# Substitutions in a minibinder against a DUF3368 protein

A leucine caps one helix of our target, a DUF3368 domain-containing protein from Euryarchaeota. The starting design, a 67-residue minibinder, rests a phenylalanine and an arginine against it.

Target sequence: MIVVSNTSPLIVLSNIGEFEILHRLFNKIIIPEGVAEEFGDSVPEWIEIRGVKNRILVDLLREKLHRGEAETIALAIELDADLVIIDDKAARNTAQSLGLRVTGTVGLILLAKRRGYYDEIKPVIEKLIKKGFRLSKEIIENILREAGEL

Starting design: QSLFSPENGSDDYLEDPEVKAIVAGFRKNALDVVKAGNDVSDETRANIRETFDAYMAMFDAAKARAQ

Co-folded model of the target and the binder:
């Protein structure tokens, strides 16, 4: 399974103390050089850093998207990735239009719940909100209902 | 693998045949660019530019209608 991640999921999960779910879910993930630079900290050995070989698509996408997002999408296409992890809506829509399977930080938490890594996700969602992750009340209710916690 | 994306908006515009054609053209040209590696022709560069611009214009218009 080839999983490529953007910067926001790494920062957000680190900030709430839930970074390890990436390891438990996927065993290995790949990040482009631009994401490693934006993240700014060393990464554990189960995160592989790769450069994007073809810069034309990156340069095109950067007209509308941040560097990490553009590199994540382009790298995922190069690798024929099974999953990309992106939080920004415009970047997610672009990745989906290019045929990539996409999830975000909340999707990872829900997946971790379904895999039995969380007994309850409500406290994890509350940490997200406390750390500034913006979720409307309606979206929070849908997340909890999907998890069977509402 | 089941994936949930609660932040996604409406995708009703994706059922329009003209929208589907624009998206398919952009996807094909993006794959062609990546597969070509260092040997991307001027025609391939023009094709990805044209389909990207059409995609972004269409996407922005569809996003505005969904709001």
């Amino acid at each position: 399974m080839i999983v490529v991640s953007n910067t926001s999921p790494l920062i957000v999960l680190s900030n709430i103390g839930e970074f390890e779910i990436l390891h438990r879910l996927f065993n290995k993930i790949i990040i482009p050089e631009g994401v490693a630079e934006e993240f700014g900290d060393s990464v554990p050995e189960w995160i592989e850093i790769r450069g994007v070989k073809n810069r034309i698509l990156v340069d095109l996408l950067r007209e509308k998207l941040h560097r990490g997002e553009a590199e994540t999408i382009a790298l995922a296409i190069e690798l024929d990735a099974d999953l990309v992890i992106i939080d920004d809506k415009a970047a997610r829509n672009t990745a989906q239009s290019l045929g990539l399977r996409v999830t975000g930080t909340v999707g990872l938490i829900l997946l971790a719940k379904r895999r039995g890594y969380y007994d309850e996700i409500k406290p994890v969602i509350e940490k997200l909100i406390k750390k500034g992750f913006r979720l409307s009340k309606e979206i929070i209710e849908n997340i909890l209902r999907e998890a069977g916690e509402l | 693998q089941s994936l949930f994306s609660p932040e996604n908006g409406s995708d009703d515009y994706l059922e329009d045949p003209e929208v589907k054609a624009i998206v398919a053209g952009f996807r094909k040209n993006a794959l062609d660019v990546v597969k070509a590696g260092n040997d991307v022709s001027d025609e391939t560069r023009a094709n990805i530019r044209e389909t990207f611009d059409a995609y972004m214009a269409m996407f922005d218009a569809a996003k505005a209608r969904a709001q």

Nothing here is measured: every structure and outcome comes from computational prediction. Each variant is built on the working design, the best so far, and replaces it only by improving on it. Substitutions are always in the binder, and the partners they touch belong to the target.

## Arginine 45 to tyrosine

Arg45, in the binder's third helix, leans on target Ile56. If it becomes tyrosine, binding is likely to be comparable. The ring keeps that contact, suggesting that either side chain offers enough nonpolar surface.

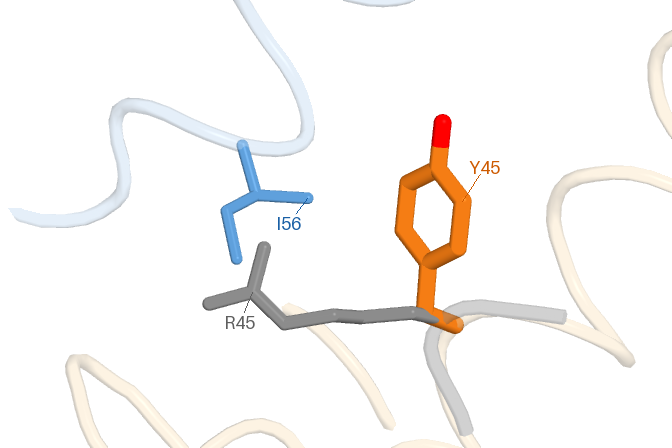
Arginine 45 to tyrosine beside Ile56, with the old side chain gray, the new one orange and target residues blue. Throughout, dashed lines are the polar contacts of just the one model drawn; a bond that most other predictions lack is treated as absent in the text.

## Arginine 49 to tyrosine

One turn along, Arg49 forms a salt bridge with target Glu63. Tyrosine, placed here in the working design, shifts predicted binding sharply downward. It touches Leu60, but a neutral ring probably cannot make up for the lost charge pair.

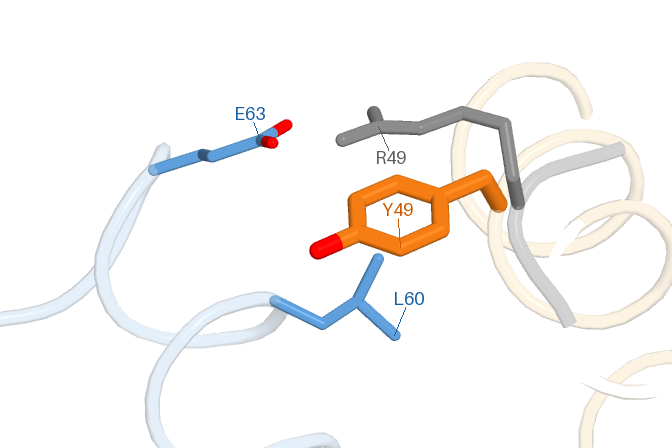
Arginine 49 to tyrosine, near target Leu60 and Glu63.

## Proline 6 to tyrosine, tyrosine 55 to phenylalanine

Pro6, in the binder's N-terminal loop, touches target Val106, while Tyr55 in the third helix hydrogen-bonds to Asn93 and Ser97. What this variant does to predicted binding is essentially nothing. Tyr6 extends to Gly107, Leu110 and Ile143, while Phe55 loses the hydrogen bonds, so gains and losses may cancel.

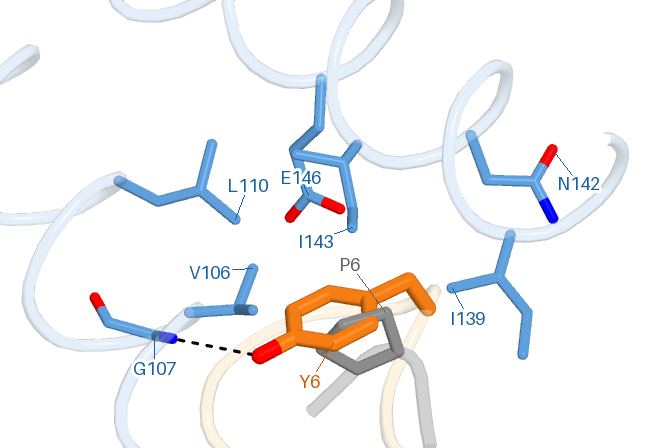
Proline 6 to tyrosine, near target Val106, Gly107, Leu110 and Ile143.

## Alanine 30 to lysine

Ala30, in the second helix, sits against target Leu57. Computationally, the lysine variant binds better, and it becomes the working design. Lys30 only grazes Ile77, which explains little. The benefit may come from a shifted pose that brings binder Leu3 onto Thr103 and Leu111.

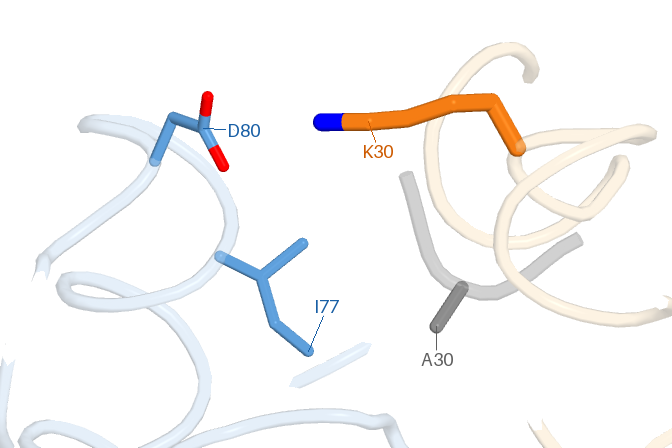
Alanine 30 to lysine near target Ile77 and Asp80, with the old binder overlaid on the new pose.

## Phenylalanine 52 to leucine

Phe52, in the third helix, covers target Leu60 and Leu61. The leucine substitution compromises predicted affinity. Leu52 reaches only Leu60, so it may cover too little of this greasy patch in the present pose.

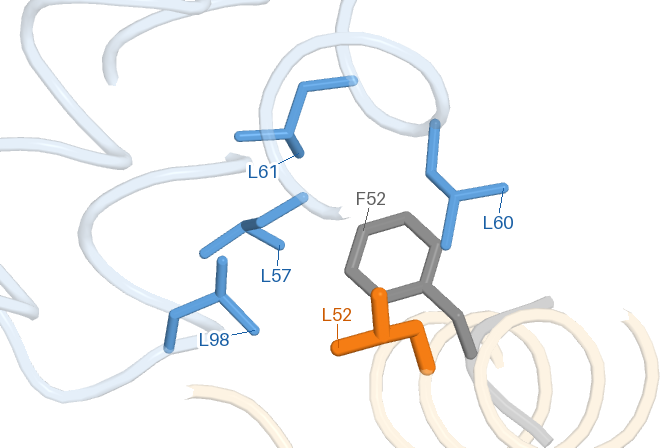
Phenylalanine 52 to leucine, among target Leu57, Leu60, Leu61 and Leu98.

## Valine 23 to arginine, methionine 56 to glutamine

Val23, in the second helix, skims target Gln96, Ser97 and Gly99, and Met56, in the third, rests on Ser97. Compared with the working design, the pair is predicted to reduce affinity. Arg23 hydrogen-bonds to the backbone of Gln96 and Leu100, and Gln56 to Ser97, but binder Tyr55 loses its hold on Ser97. The new bonds may not repay the cost of stripping water from polar groups.

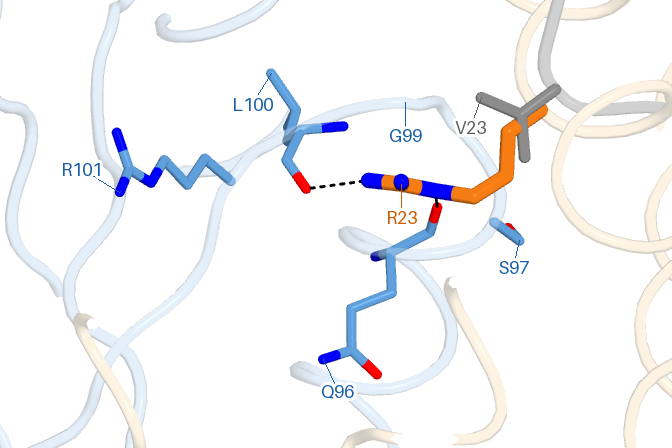
Valine 23 to arginine, near target Gln96, Ser97, Gly99 and Leu100.

## Phenylalanine 26 to histidine, arginine 27 to lysine

In the second helix, Phe26 lies on target Leu98, the leucine at the helix tip, and Arg27 now just brushes Gly99. If both are replaced, binding is likely to be better, so this becomes the working design. His26 keeps Leu98 and hydrogen-bonds to the side chain and backbone of Ser97, while Lys27 pairs with Asp80. Either could help, since a helix end exposes backbone carbonyls and Asp80 offers a negative charge.

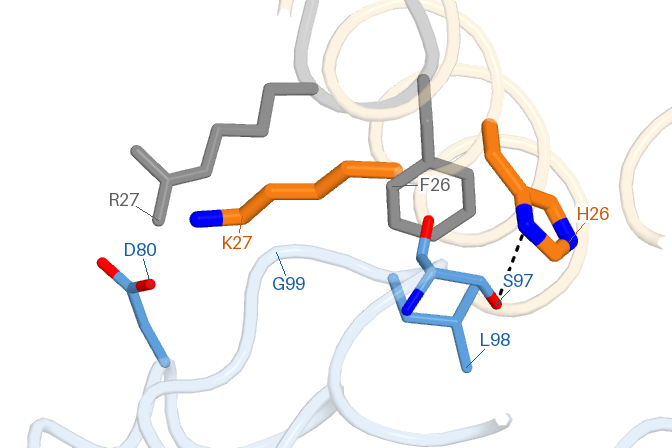
Phenylalanine 26 to histidine and arginine 27 to lysine, near target Asp80, Ser97 and Leu98.

## Phenylalanine 4 to asparagine, lysine 27 to arginine, lysine 30 to alanine

Phe4, in the N-terminal loop, touches target Leu110 and Glu146. Lys27 pairs with Asp80, and both lysines touch Leu98. Placed in the working design, these substitutions shift predicted binding favorably and are carried forward.

Asn4 hydrogen-bonds to Arg92. Arg27 keeps the salt bridge, adds Ile77 and bonds to the Leu98 backbone, while Ala30 makes little contact. Positions 27 and 30 are back to their starting residues, a reminder that a substitution's value can depend on its neighbors.

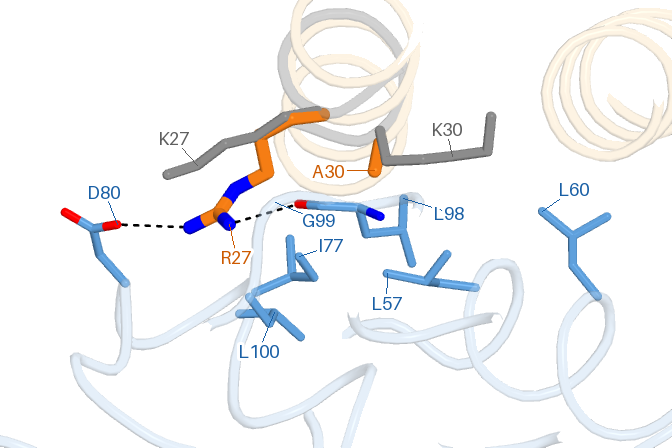
Lysine 27 to arginine and lysine 30 to alanine, near target Ile77, Asp80 and Leu98.

## Leucine 3 to phenylalanine, arginine 45 to glutamate, arginine 49 to tyrosine

Leu3 nestles against target Leu83, Arg101 and Thr103, while Arg45 and Arg49 pair with Asp59 and Glu63. What this variant is predicted to do to binding is weaken it. Phe3 reaches Met1 and Leu111, but both salt bridges vanish and Glu45 brings negative charge to an acidic surface, the likelier cause.

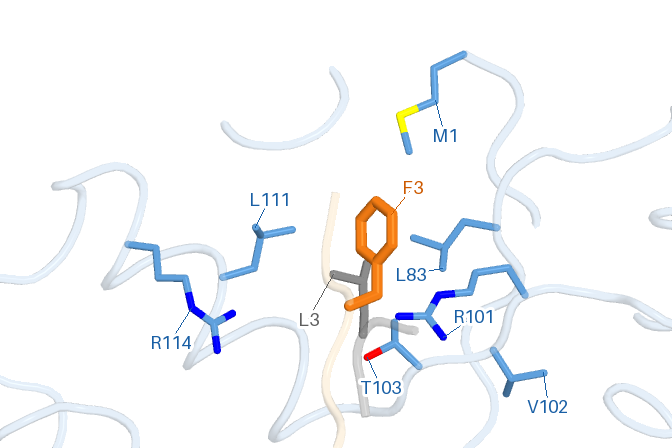
Leucine 3 to phenylalanine, near target Met1, Leu83, Arg101 and Leu111.

## Leucine 3 to isoleucine, histidine 26 to phenylalanine

Leu3 also holds target Thr103 through its backbone, and His26 bonds to Ser97. Computationally, this variant binds far worse. The pose shifts, Ile3 finds no stable partner, and Phe26 retains only Leu98. Two anchors seem to go at once, so neither substitution can take the blame alone.

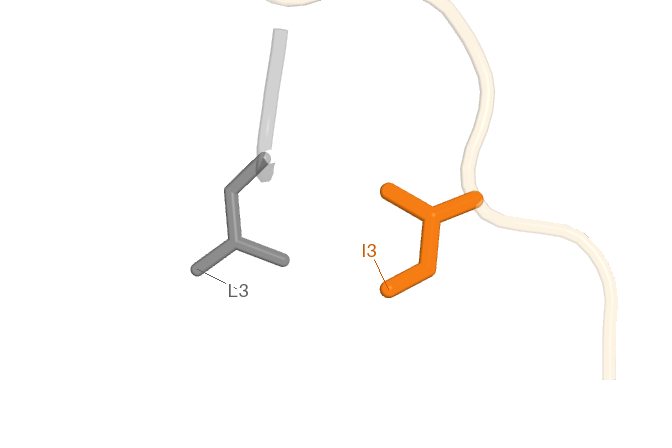
Leucine 3 to isoleucine, with the old binder overlaid on the new pose and no target residue close enough to draw.

## Proline 6 to tyrosine

Pro6 now touches target Asn142 and Ile143. The tyrosine substitution leaves predicted affinity intact. Tyr6 adds Val106, Leu110 and Ile139, but binder Leu3 loses its backbone bond to Thr103. The loop appears to trade one grip for another.

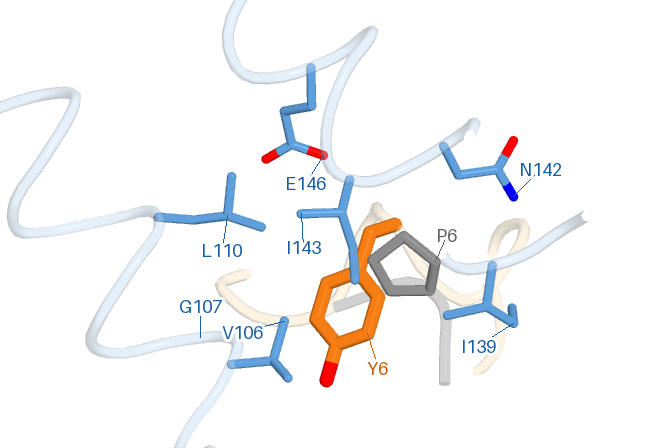
Proline 6 to tyrosine, near target Val106, Leu110, Ile139, Asn142 and Ile143.

## Leucine 31 to isoleucine, phenylalanine 52 to leucine

Leu31, in the second helix, meets target Ile77, and Phe52 covers Leu60 and Leu61. Compared with the working design, this pair is predicted to preserve affinity. Ile31 hardly reaches Ile77, but Leu52 now touches Leu57 as well as Leu60, which may explain why it is tolerated this time.

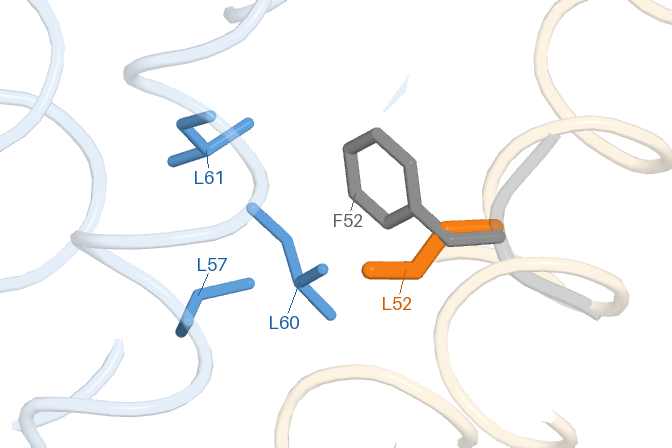
Phenylalanine 52 to leucine, beside target Leu57, Leu60 and Leu61.

## Asparagine 8 to threonine, aspartate 11 to glutamate, arginine 27 to glutamine

Asn8, in the loop, touches target Arg92, Asp11 in the first helix bonds to Gln96, and Arg27 pairs with Asp80. If all three change, binding is likely to be much poorer. Thr8 and Glu11 both engage Arg92, but binder Asn4 loses it, and neutral Gln27 gives up Asp80. Either loss could contribute.

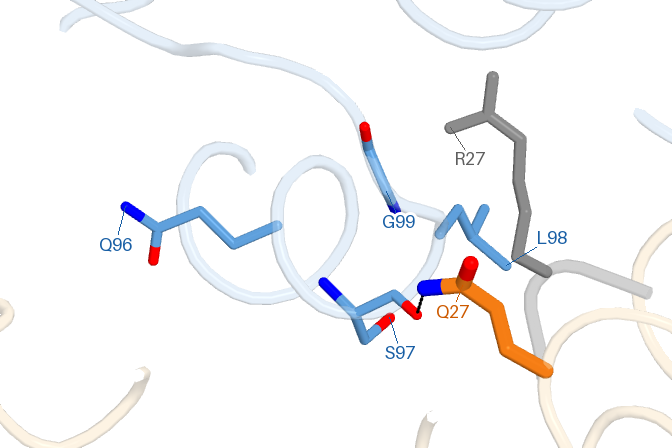
Arginine 27 to glutamine near target Ser97 and Leu98, with the old binder overlaid on the new pose.

## Aspartate 60 to glutamine

Asp60, in the third helix, hydrogen-bonds to target Asn93. Glutamine, placed in the working design, leaves predicted binding where it was. The bond survives, so the charge seems unnecessary.

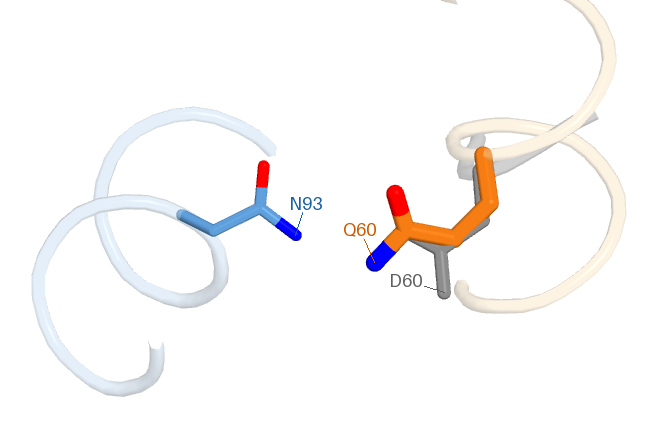
Aspartate 60 to glutamine, beside target Asn93.

## Leucine 31 to alanine, valine 33 to isoleucine

Leu31 touches target Ile77, and nearby Val33 meets Ile56 while its backbone bonds to Asn54. This variant does essentially nothing to predicted binding. Ile33 keeps those contacts and adds Leu57, perhaps offsetting Ala31's retreat from Ile77 and the lost salt bridge between binder Arg45 and Asp59.

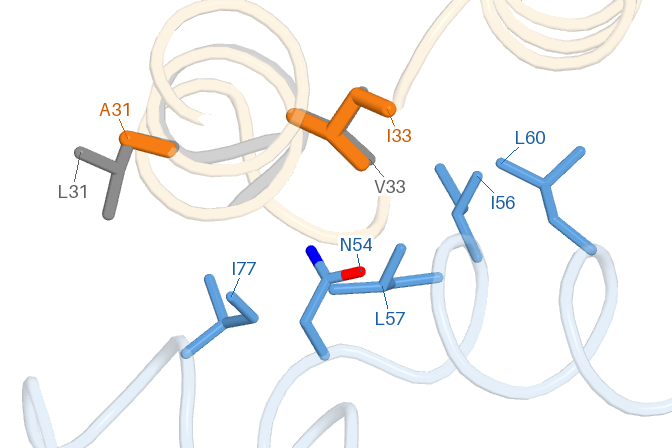
Valine 33 to isoleucine and leucine 31 to alanine, near target Asn54, Ile56, Leu57 and Ile77.

## Arginine 49 to tyrosine, phenylalanine 59 to tyrosine, aspartate 60 to asparagine

Along the third helix, Arg49 pairs with target Glu63, Phe59 rests on Gln96 and Ser97, and Asp60 bonds to Asn93. Computationally, this variant binds much less well. Tyr49 loses the salt bridge, Tyr59 keeps only Ser97, and Asn60 has no lasting contact. Tyr49 is a natural suspect, given its earlier showing alone.

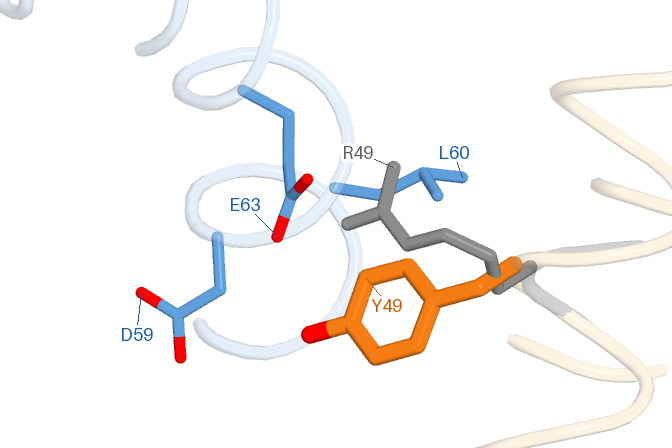
Arginine 49 to tyrosine, near target Asp59, Leu60 and Glu63.

## Arginine 27 to methionine

Arg27 lies across target Ile77 and Leu98, bonding to Asp80 and the Leu98 backbone. The methionine substitution severely compromises predicted affinity. The resulting pose is too uncertain for its contacts to be read, but methionine can form neither polar interaction, which plausibly explains the drop.

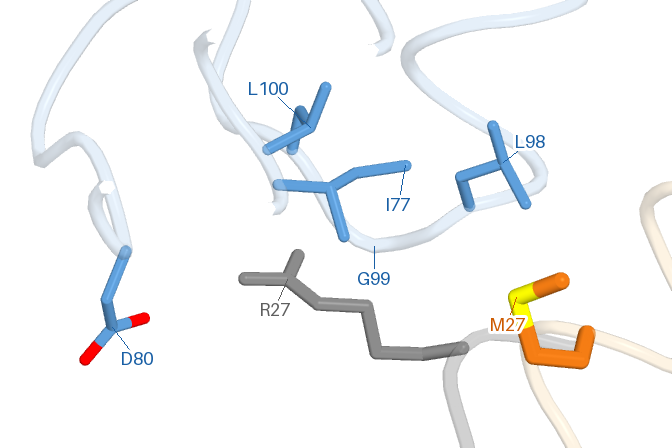
Arginine 27 to methionine, near target Ile77, Asp80 and Leu98.

## What this target wants

The best design differs from the start only by phenylalanine 4 to asparagine and phenylalanine 26 to histidine. It is predicted to bind far better, with a confidently modelled interface.

Final design: QSLNSPENGSDDYLEDPEVKAIVAGHRKNALDVVKAGNDVSDETRANIRETFDAYMAMFDAAKARAQ

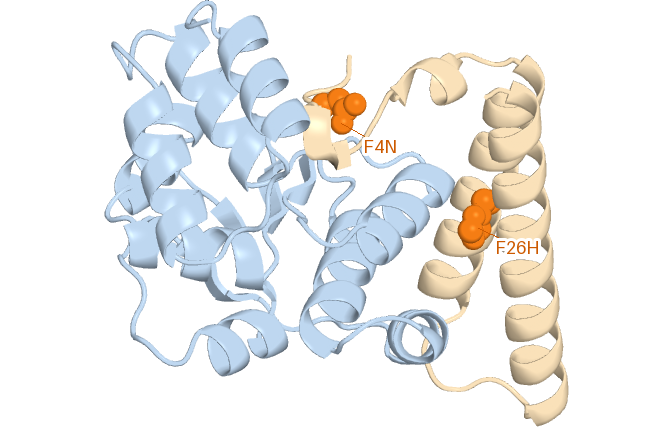
The final complex, with the target pale blue, the binder pale orange and the changed side chains as orange spheres.

The predictions favor positive charge at binder positions 27 and 49, where arginines pair with target Asp80 and Glu63. Both are supported by single substitutions. They also favor histidine at 26, against Ser97 and Leu98, and a loop with leucine at 3 near Thr103 and asparagine at 4 facing Arg92, although these were only changed alongside others.

Nonpolar side chains at 33 and 52 suit the target's patch from Ile56 to Leu61, with phenylalanine the safer choice at 52. Positions 6, 31, 45 and 60 tolerate some change.

The predictions argue against neutralizing position 27 or 49. They also warn, less firmly, against acid at 45 and polar replacements at 23 and 56 together. Extra contacts alone, like those of Tyr6, need not improve predicted binding.